Client: What chemical problem does this site on the Halobacteriovorax tRNA-uridine aminocarboxypropyltransferase pose?

Consultant: It mixes aromatic rings with lysines and acidic loops, so a binder must cover greasy surface while accommodating both kinds of charge. The structures and binding changes we discuss all come from computation, not experiment.

Client: The target is: MSREYCPKCEKALGGCICKYATEVANDSFITILRHPSEIKNIKGTAGILKLSLQRIRLIDSEIFEKDDVLLKDFENILIYPSESSCELTQMNFSKNKSYNFIFIDGTWKKAFKIFQLNSFLSEIPCIHLELERVSSYSKIRKQREGGFSTLEAVTEVLSFVDNTPLENLENNFKSFINDLSKFTDS

The starting minibinder is: MDFSSLSDEELEEALAEAAKFMLENEEDWRVWEELFDLWFERTGGSYRAFRYIARRLFRALRQ

Computed backbone of the complex, before any changes:
């Protein structure tokens, strides 16, 4: 028998994420490159972002077209710990520019594969994050850099660059983690 | 193949060498993935460890 799925978030009904979404009016555009293996993952956080942020794209592939990822007339910036990356807090952002922050959603291995498969990603400015807190998500998902989720990475950038109010989304994320820990503790 | 007998240095060398071929086919990808999973188990995947290994892999991939 097939499993029932939520028509909005496309997760199985027992793992529906719609209750964790909340409207966020983000000024900077967010592009998430999601590895196909993450699409059905009940621990994935990119879906919550897709349902919450007003200015977001979620693209599922291992190989991407440059023109589908980069936005014309935007400063396109990859959030990834590449060899040439600069740390977020050492960067200056202008209020007169429009930004497209690009994230890779997947384990570190799969993000590394996507980076290698898509050479145009190495040709744009690259920023990495040095998060000082211990992530609650690290207990849920292995093999992500520092144990931080895509949601945590995106909210860090939006808070730093645009001072975007994220308290409601962050509270919903805590509920998501709490609910997930009940499944993984069984 | 049992990679668990490799020293930490041998593992990092093998991981970097395997990275050169990881995109060529599914078998080479699996070899690299197995080496990476072992490295992750040994290091715990700290933020500093991920940054270190990324730099080493990028150097190996430069021709």
């Amino acid at each position: 028998m097939s499993r029932e799925y939520c028509p909005k978030c496309e997760k199985a009904l027992g793992g529906c994420i719609c209750k964790y979404a909340t409207e966020v009016a983000n000024d900077s555009f967010i592009t998430i490159l999601r590895h196909p293996s993450e699409i059905k993952n009940i621990k994935g956080t990119a879906g919550i972002l897709k349902l919450s942020l007003q200015r977001i794209r979620l693209i599922d592939s291992e190989i991407f077209e440059k023109d589908d990822v980069l936005l014309k007339d935007f400063e396109n910036i990859l959030i990834y710990p590449s060899e040439s990356s600069c740390e977020l807090t050492q960067m200056n952002f202008s209020k007169n520019k429009s930004y497209n922050f690009i994230f890779i959603d997947g384990t570190w291995k799969k993000a590394f594969k996507i980076f290698q498969l898509n050479s145009f990603l190495s040709e744009i400015p690259c920023i990495h994050l040095e998060l000082e807190r211990v992530s609650s998500y690290s207990k849920i998902r292995k093999q992500r850099e520092g144990g931080f989720s895509t949601l945590e990475a995106v909210t860090e950038v939006l808070s730093f660059v645009d001072n975007t109010p994220l308290e409601n989304l962050e509270n919903n994320f805590k509920s998501f983690i709490n609910d997930l820990s009940k499944f993984t503790d069984s | 193949m049992d990679f668990s007998s490799l020293s930490d240095e041998e593992l990092e060398e093998a991981l970097a060498e395997a990275a050169k071929f990881m995109l060529e086919n599914e078998e080479d990808w699996r070899v690299w993935e197995e080496l990476f999973d072992l490295w992750f188990e040994r290091t715990g995947g700290s933020y500093r460890a991920f940054r270190y290994i990324a730099r080493r892999l990028f150097r190996a991939l430069r021709q």

How do they meet?

Consultant: The binder's three helices gather around the target's Trp108, Lys109 and Phe112 and reach neighboring loops. The binder has 63 residues, so any higher number belongs to the target. Each mutant is compared with the incumbent, the best design so far.

Client: What does G45R+A54Y+R62H do?

Consultant: Predicted binding is weaker. Arg45 hydrogen-bonds to the Lys142 backbone, and Tyr54 reaches Tyr80, Pro81 and Phe112, but His62 gives up arginine's salt bridge with Glu83. That loss may outweigh the gains, though no mutation is isolated.

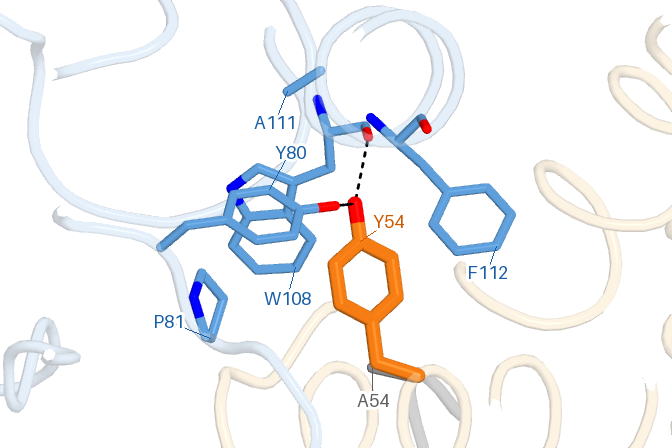
A54Y near Tyr80, Trp108 and Phe112, with the old side chain gray, the new one orange and target residues blue. These views use one predicted model apiece and draw its polar contacts as dashes; some don't hold up in repeat predictions, and the text doesn't count them.

Client: And M22L, in the first helix?

Consultant: It is predicted to weaken binding greatly. Met22 lies against Phe112 and Gln116; leucine keeps only Phe112, and the binder shifts. Methionine's longer, unbranched chain probably fits this spot better.

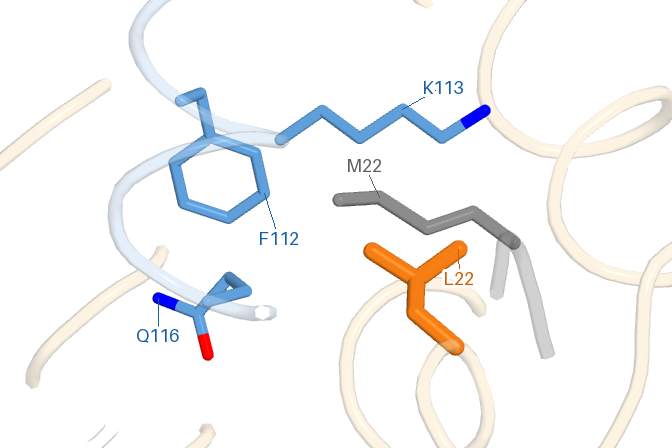
M22L with target Phe112, Lys113 and Gln116.

Client: What about F36L+L57F+F58E?

Consultant: Binding is predicted to be weaker. Positions 36 and 57 both lose Trp108, and the binder settles differently. Glu58 hydrogen-bonds to the Glu83 backbone, but sits near that residue's negative charge and gives up phenylalanine's packing with Tyr80, Phe112 and Phe115. Any of these could contribute.

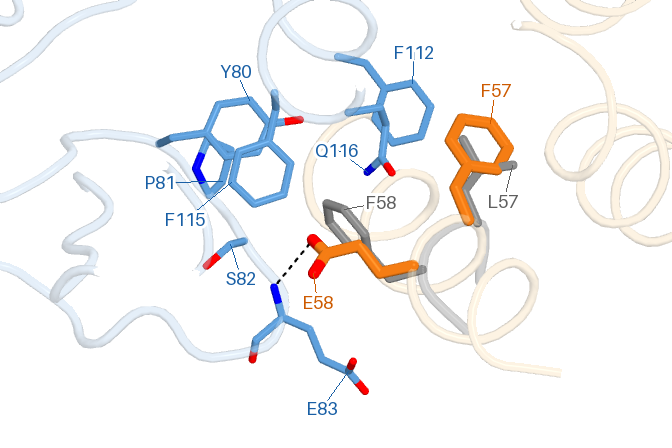
F58E and L57F with target Tyr80, Glu83, Phe112 and Phe115.

Client: How does F40M fare?

Consultant: This mutation weakens predicted binding. Phe40, in the second helix, rests on Lys142 and Gln143, whereas methionine turns to Trp108. The binder's Trp32 loses Trp108 and Asp37 loses its hydrogen bond to Gln143, so the cost may be indirect.

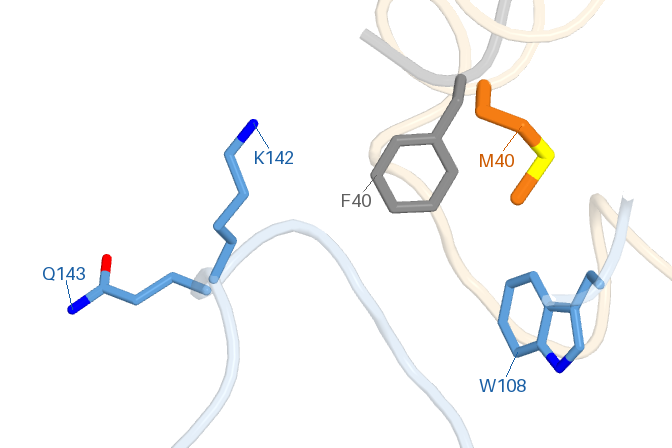
F40M with target Trp108, Lys142 and Gln143.

Client: And R62E, near the binder's end?

Consultant: Predicted binding is weaker. Arg62 forms a salt bridge with Glu83, while glutamate hardly reaches it. This acidic target residue seems to prefer a positive partner here.

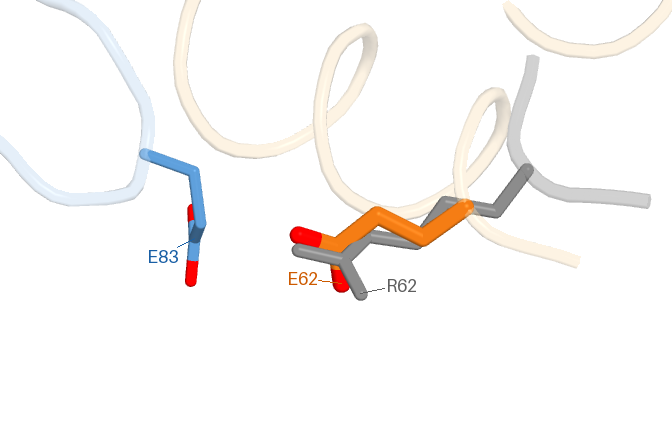
R62E with target Glu83.

Client: What happens with L23D?

Consultant: Predicted binding is far weaker. Leucine nestles against Lys113, Gln116 and Leu117; with aspartate, the binder has no reliable placement. A short, charged side chain is presumably a poor cover for their nonpolar parts.

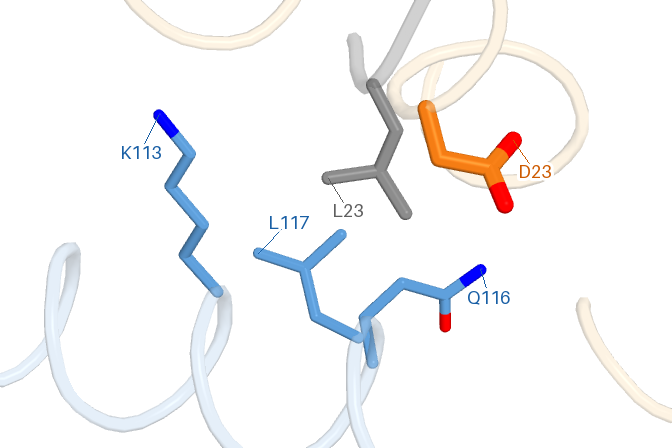
L23D with target Lys113, Gln116 and Leu117.

Client: And F36E?

Consultant: It is predicted to weaken binding sharply. Phe36 lies on Trp108 and Lys109, and the mutant has no trustworthy docked arrangement. Glutamate could in principle pair with the lysine, but nonpolar packing appears to matter more here.

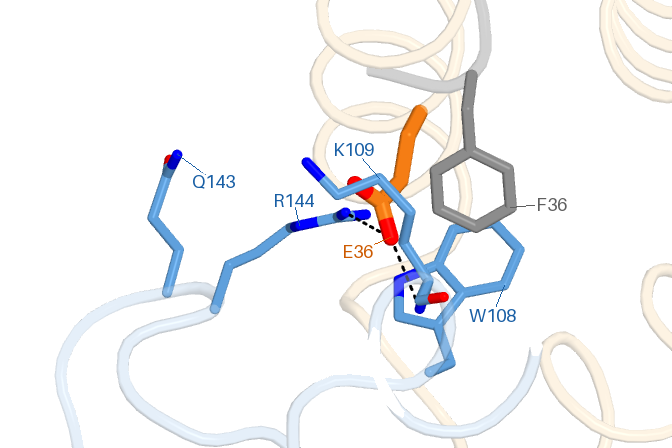
F36E with target Trp108 and Lys109.

Client: What does D37Q do?

Consultant: Predicted binding becomes much weaker. Asp37 makes a salt bridge with Lys109 and a hydrogen bond to Gln143. Neutral glutamine only grazes the lysine, suggesting that the negative charge helps anchor the second helix.

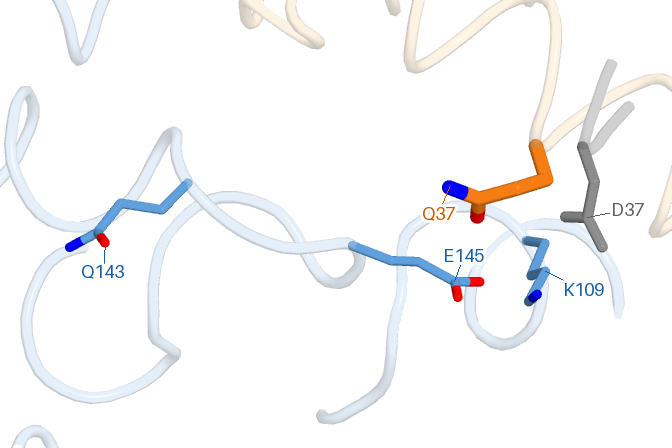
D37Q with target Lys109 and Gln143.

Client: And E33Q+D37Q+A54I?

Consultant: Together they are predicted to weaken binding. Both salt bridges to Lys109 disappear, although Gln33 still leans on it and Gln37 hydrogen-bonds to it. Position 54 trades Trp108 for Phe112. The drop is smaller than with D37Q alone, but neither added mutation can be credited separately.

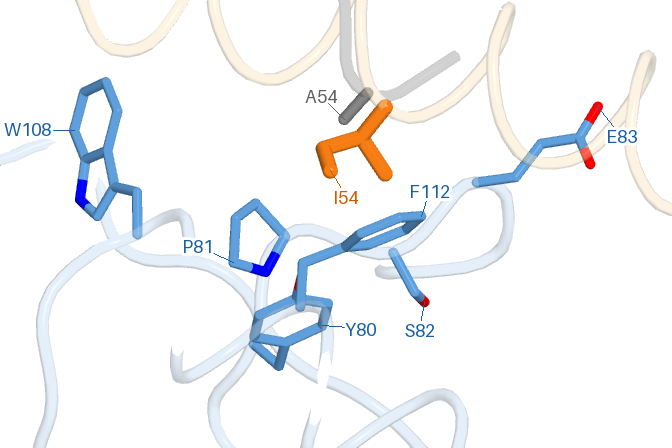
A54I with target Tyr80, Trp108 and Phe112.

Client: What about F36L+F58L+L61P?

Consultant: Binding is predicted to be far weaker, and where the binder sits becomes uncertain. The mutant removes rings that covered Trp108 and the Tyr80–Phe115 patch, plus a leucine touching Phe112 and Gln116. Proline may also disrupt the third helix.

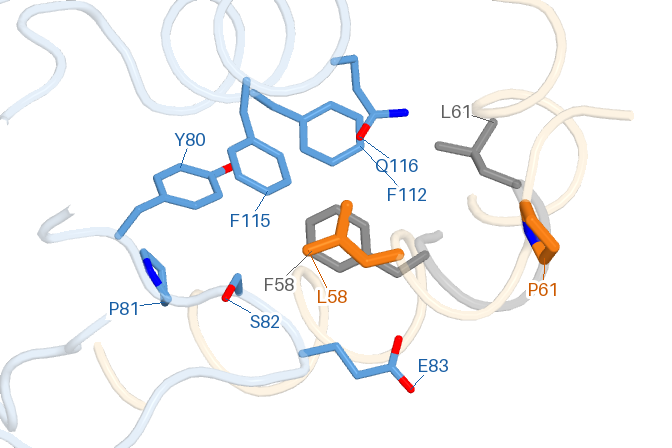
F58L and L61P with target Tyr80, Phe112, Phe115 and Gln116.

Client: And L23I+F36E+F40Y?

Consultant: Predicted binding is much weaker, with no dependable model of the complex. F36E alone does the same, so replacing the ring against Trp108 and Lys109 could suffice. We learn little about Ile23 or Tyr40.

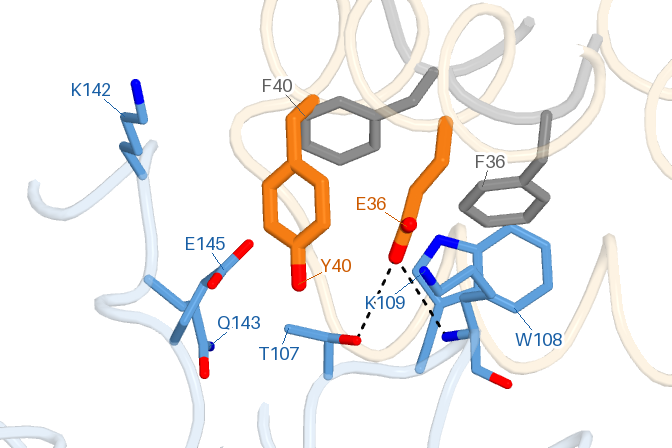
F36E and F40Y with target Trp108, Lys109, Lys142 and Gln143.

Client: How does W29Y+A54L+F58E fare?

Consultant: Predicted binding is far stronger, making this the incumbent. Tyr29 keeps tryptophan's contact with Lys113. Where alanine touched only Trp108, Leu54 spans Tyr80, Trp108 and Phe112, plausibly filling an aromatic hollow. Glu58 hydrogen-bonds to the Glu83 backbone despite the like charges, and the binder's Arg55 gains a bond to the Ser82 backbone. No mutation earns sole credit: F58E also appears in a weaker mutant, as do tyrosine and isoleucine at 54.

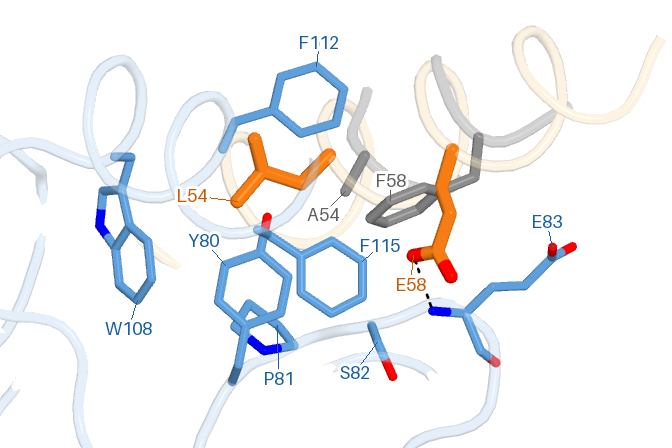
F58E and A54L with target Tyr80, Glu83, Trp108 and Phe112.

Client: What does F50Y+R55K+R59E do on that background?

Consultant: It weakens predicted binding. Tyr50 hydrogen-bonds to Tyr80 and the Trp108 backbone but leaves Glu145 and Gly146. Lys55 lacks arginine's hydrogen bonds to Ser82, Ser85 and His128, and Glu59 forfeits a salt bridge with Glu83. The lost polar contacts may explain part of it.

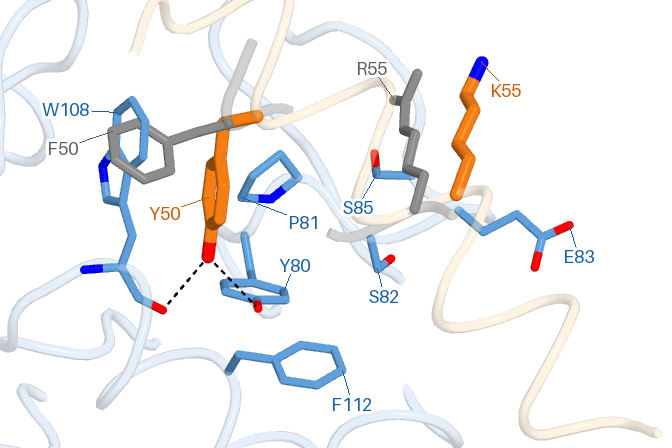
F50Y and R55K with target Tyr80, Ser82, Ser85 and Trp108.

Client: And F50Y alone?

Consultant: Predicted binding is weaker here too. The added hydroxyl brings a bond to the Trp108 backbone, but the ring again moves from Glu145 and Gly146 toward Pro81, and the binder's Tyr47 and Leu54 lose Trp108. The new bond apparently does not repay that rearrangement.

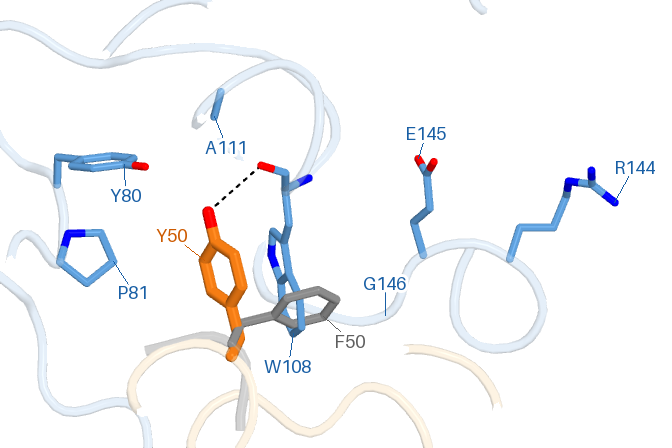
F50Y with target Pro81, Trp108, Glu145 and Gly146.

Client: What about F40E?

Consultant: It is predicted to strengthen binding and joins the incumbent. Phe40 rests on Gln143 and Arg144 in this background, whereas glutamate makes no lasting target contact. Elsewhere, Tyr47 gains Pro81 and Phe148, and Phe50 gains Tyr80. Repacking or distant attraction to the basic loop might help, but the contacts leave the cause unclear.

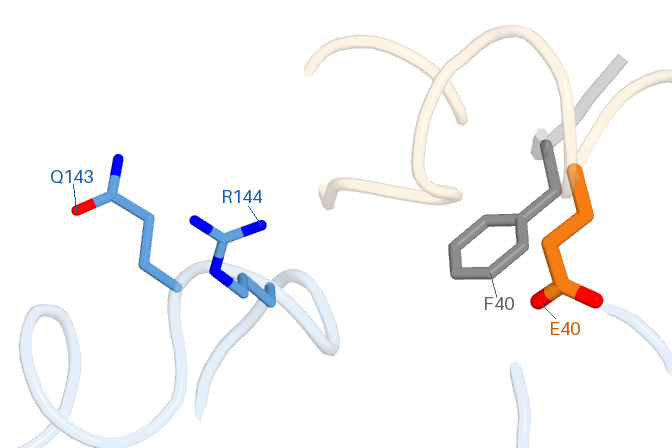
F40E with target Gln143 and Arg144.

Client: And E33R?

Consultant: Predicted binding is essentially unchanged, so Glu33 stays. Arginine loses the salt bridges to Lys109 and Lys110 but still lies along Lys109. Charge seems less important here than at 37.

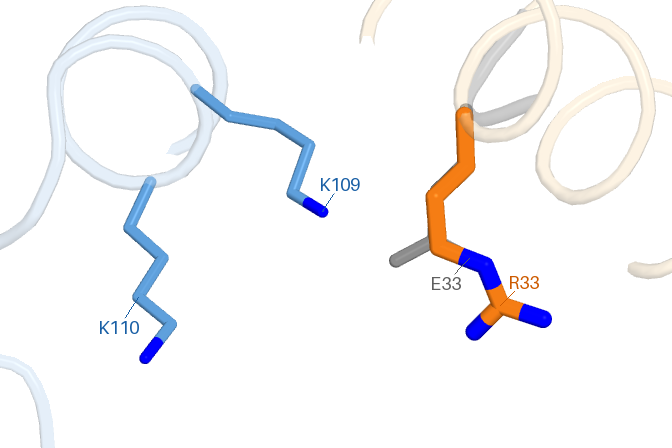
E33R with target Lys109 and Lys110.

Client: Which design is best overall?

Consultant: The one carrying W29Y+F40E+A54L+F58E, whose predicted binding is far stronger than the starting design's, with a confidently modelled interface.

Its sequence is: MDFSSLSDEELEEALAEAAKFMLENEEDYRVWEELFDLWEERTGGSYRAFRYILRRLERALRQ

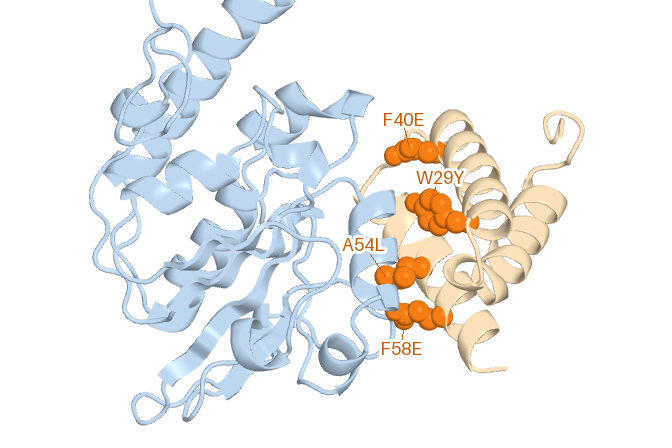
The final complex, with the target pale blue, the binder pale orange and side chains that differ from the start as orange spheres.

Client: So what does this target want from a binder?

Consultant: The predictions favor nonpolar coverage bordered by selected charges. That means Met22 on Phe112, Leu23 against Gln116 and Leu117, Phe36 along Lys109, and Phe50 among Tyr80, Pro81 and Trp108. Tyr47 and Arg51, never varied, hold the loop around Leu129. Leu54 between Tyr80 and Phe112 is favored in combination with Tyr29 and Glu58.

They also favor an acid at 37 for Lys109 and arginine at 62 for Glu83, with weaker evidence for arginines at 55 and 59. Position 33 tolerates either charge, and 40 can take glutamate without touching the target.

They argue against acids at 23, 36 or 62, leucine at 22, glutamine at 37, methionine at 40 in the starting background, tyrosine at 50 and, tentatively, proline in the third helix.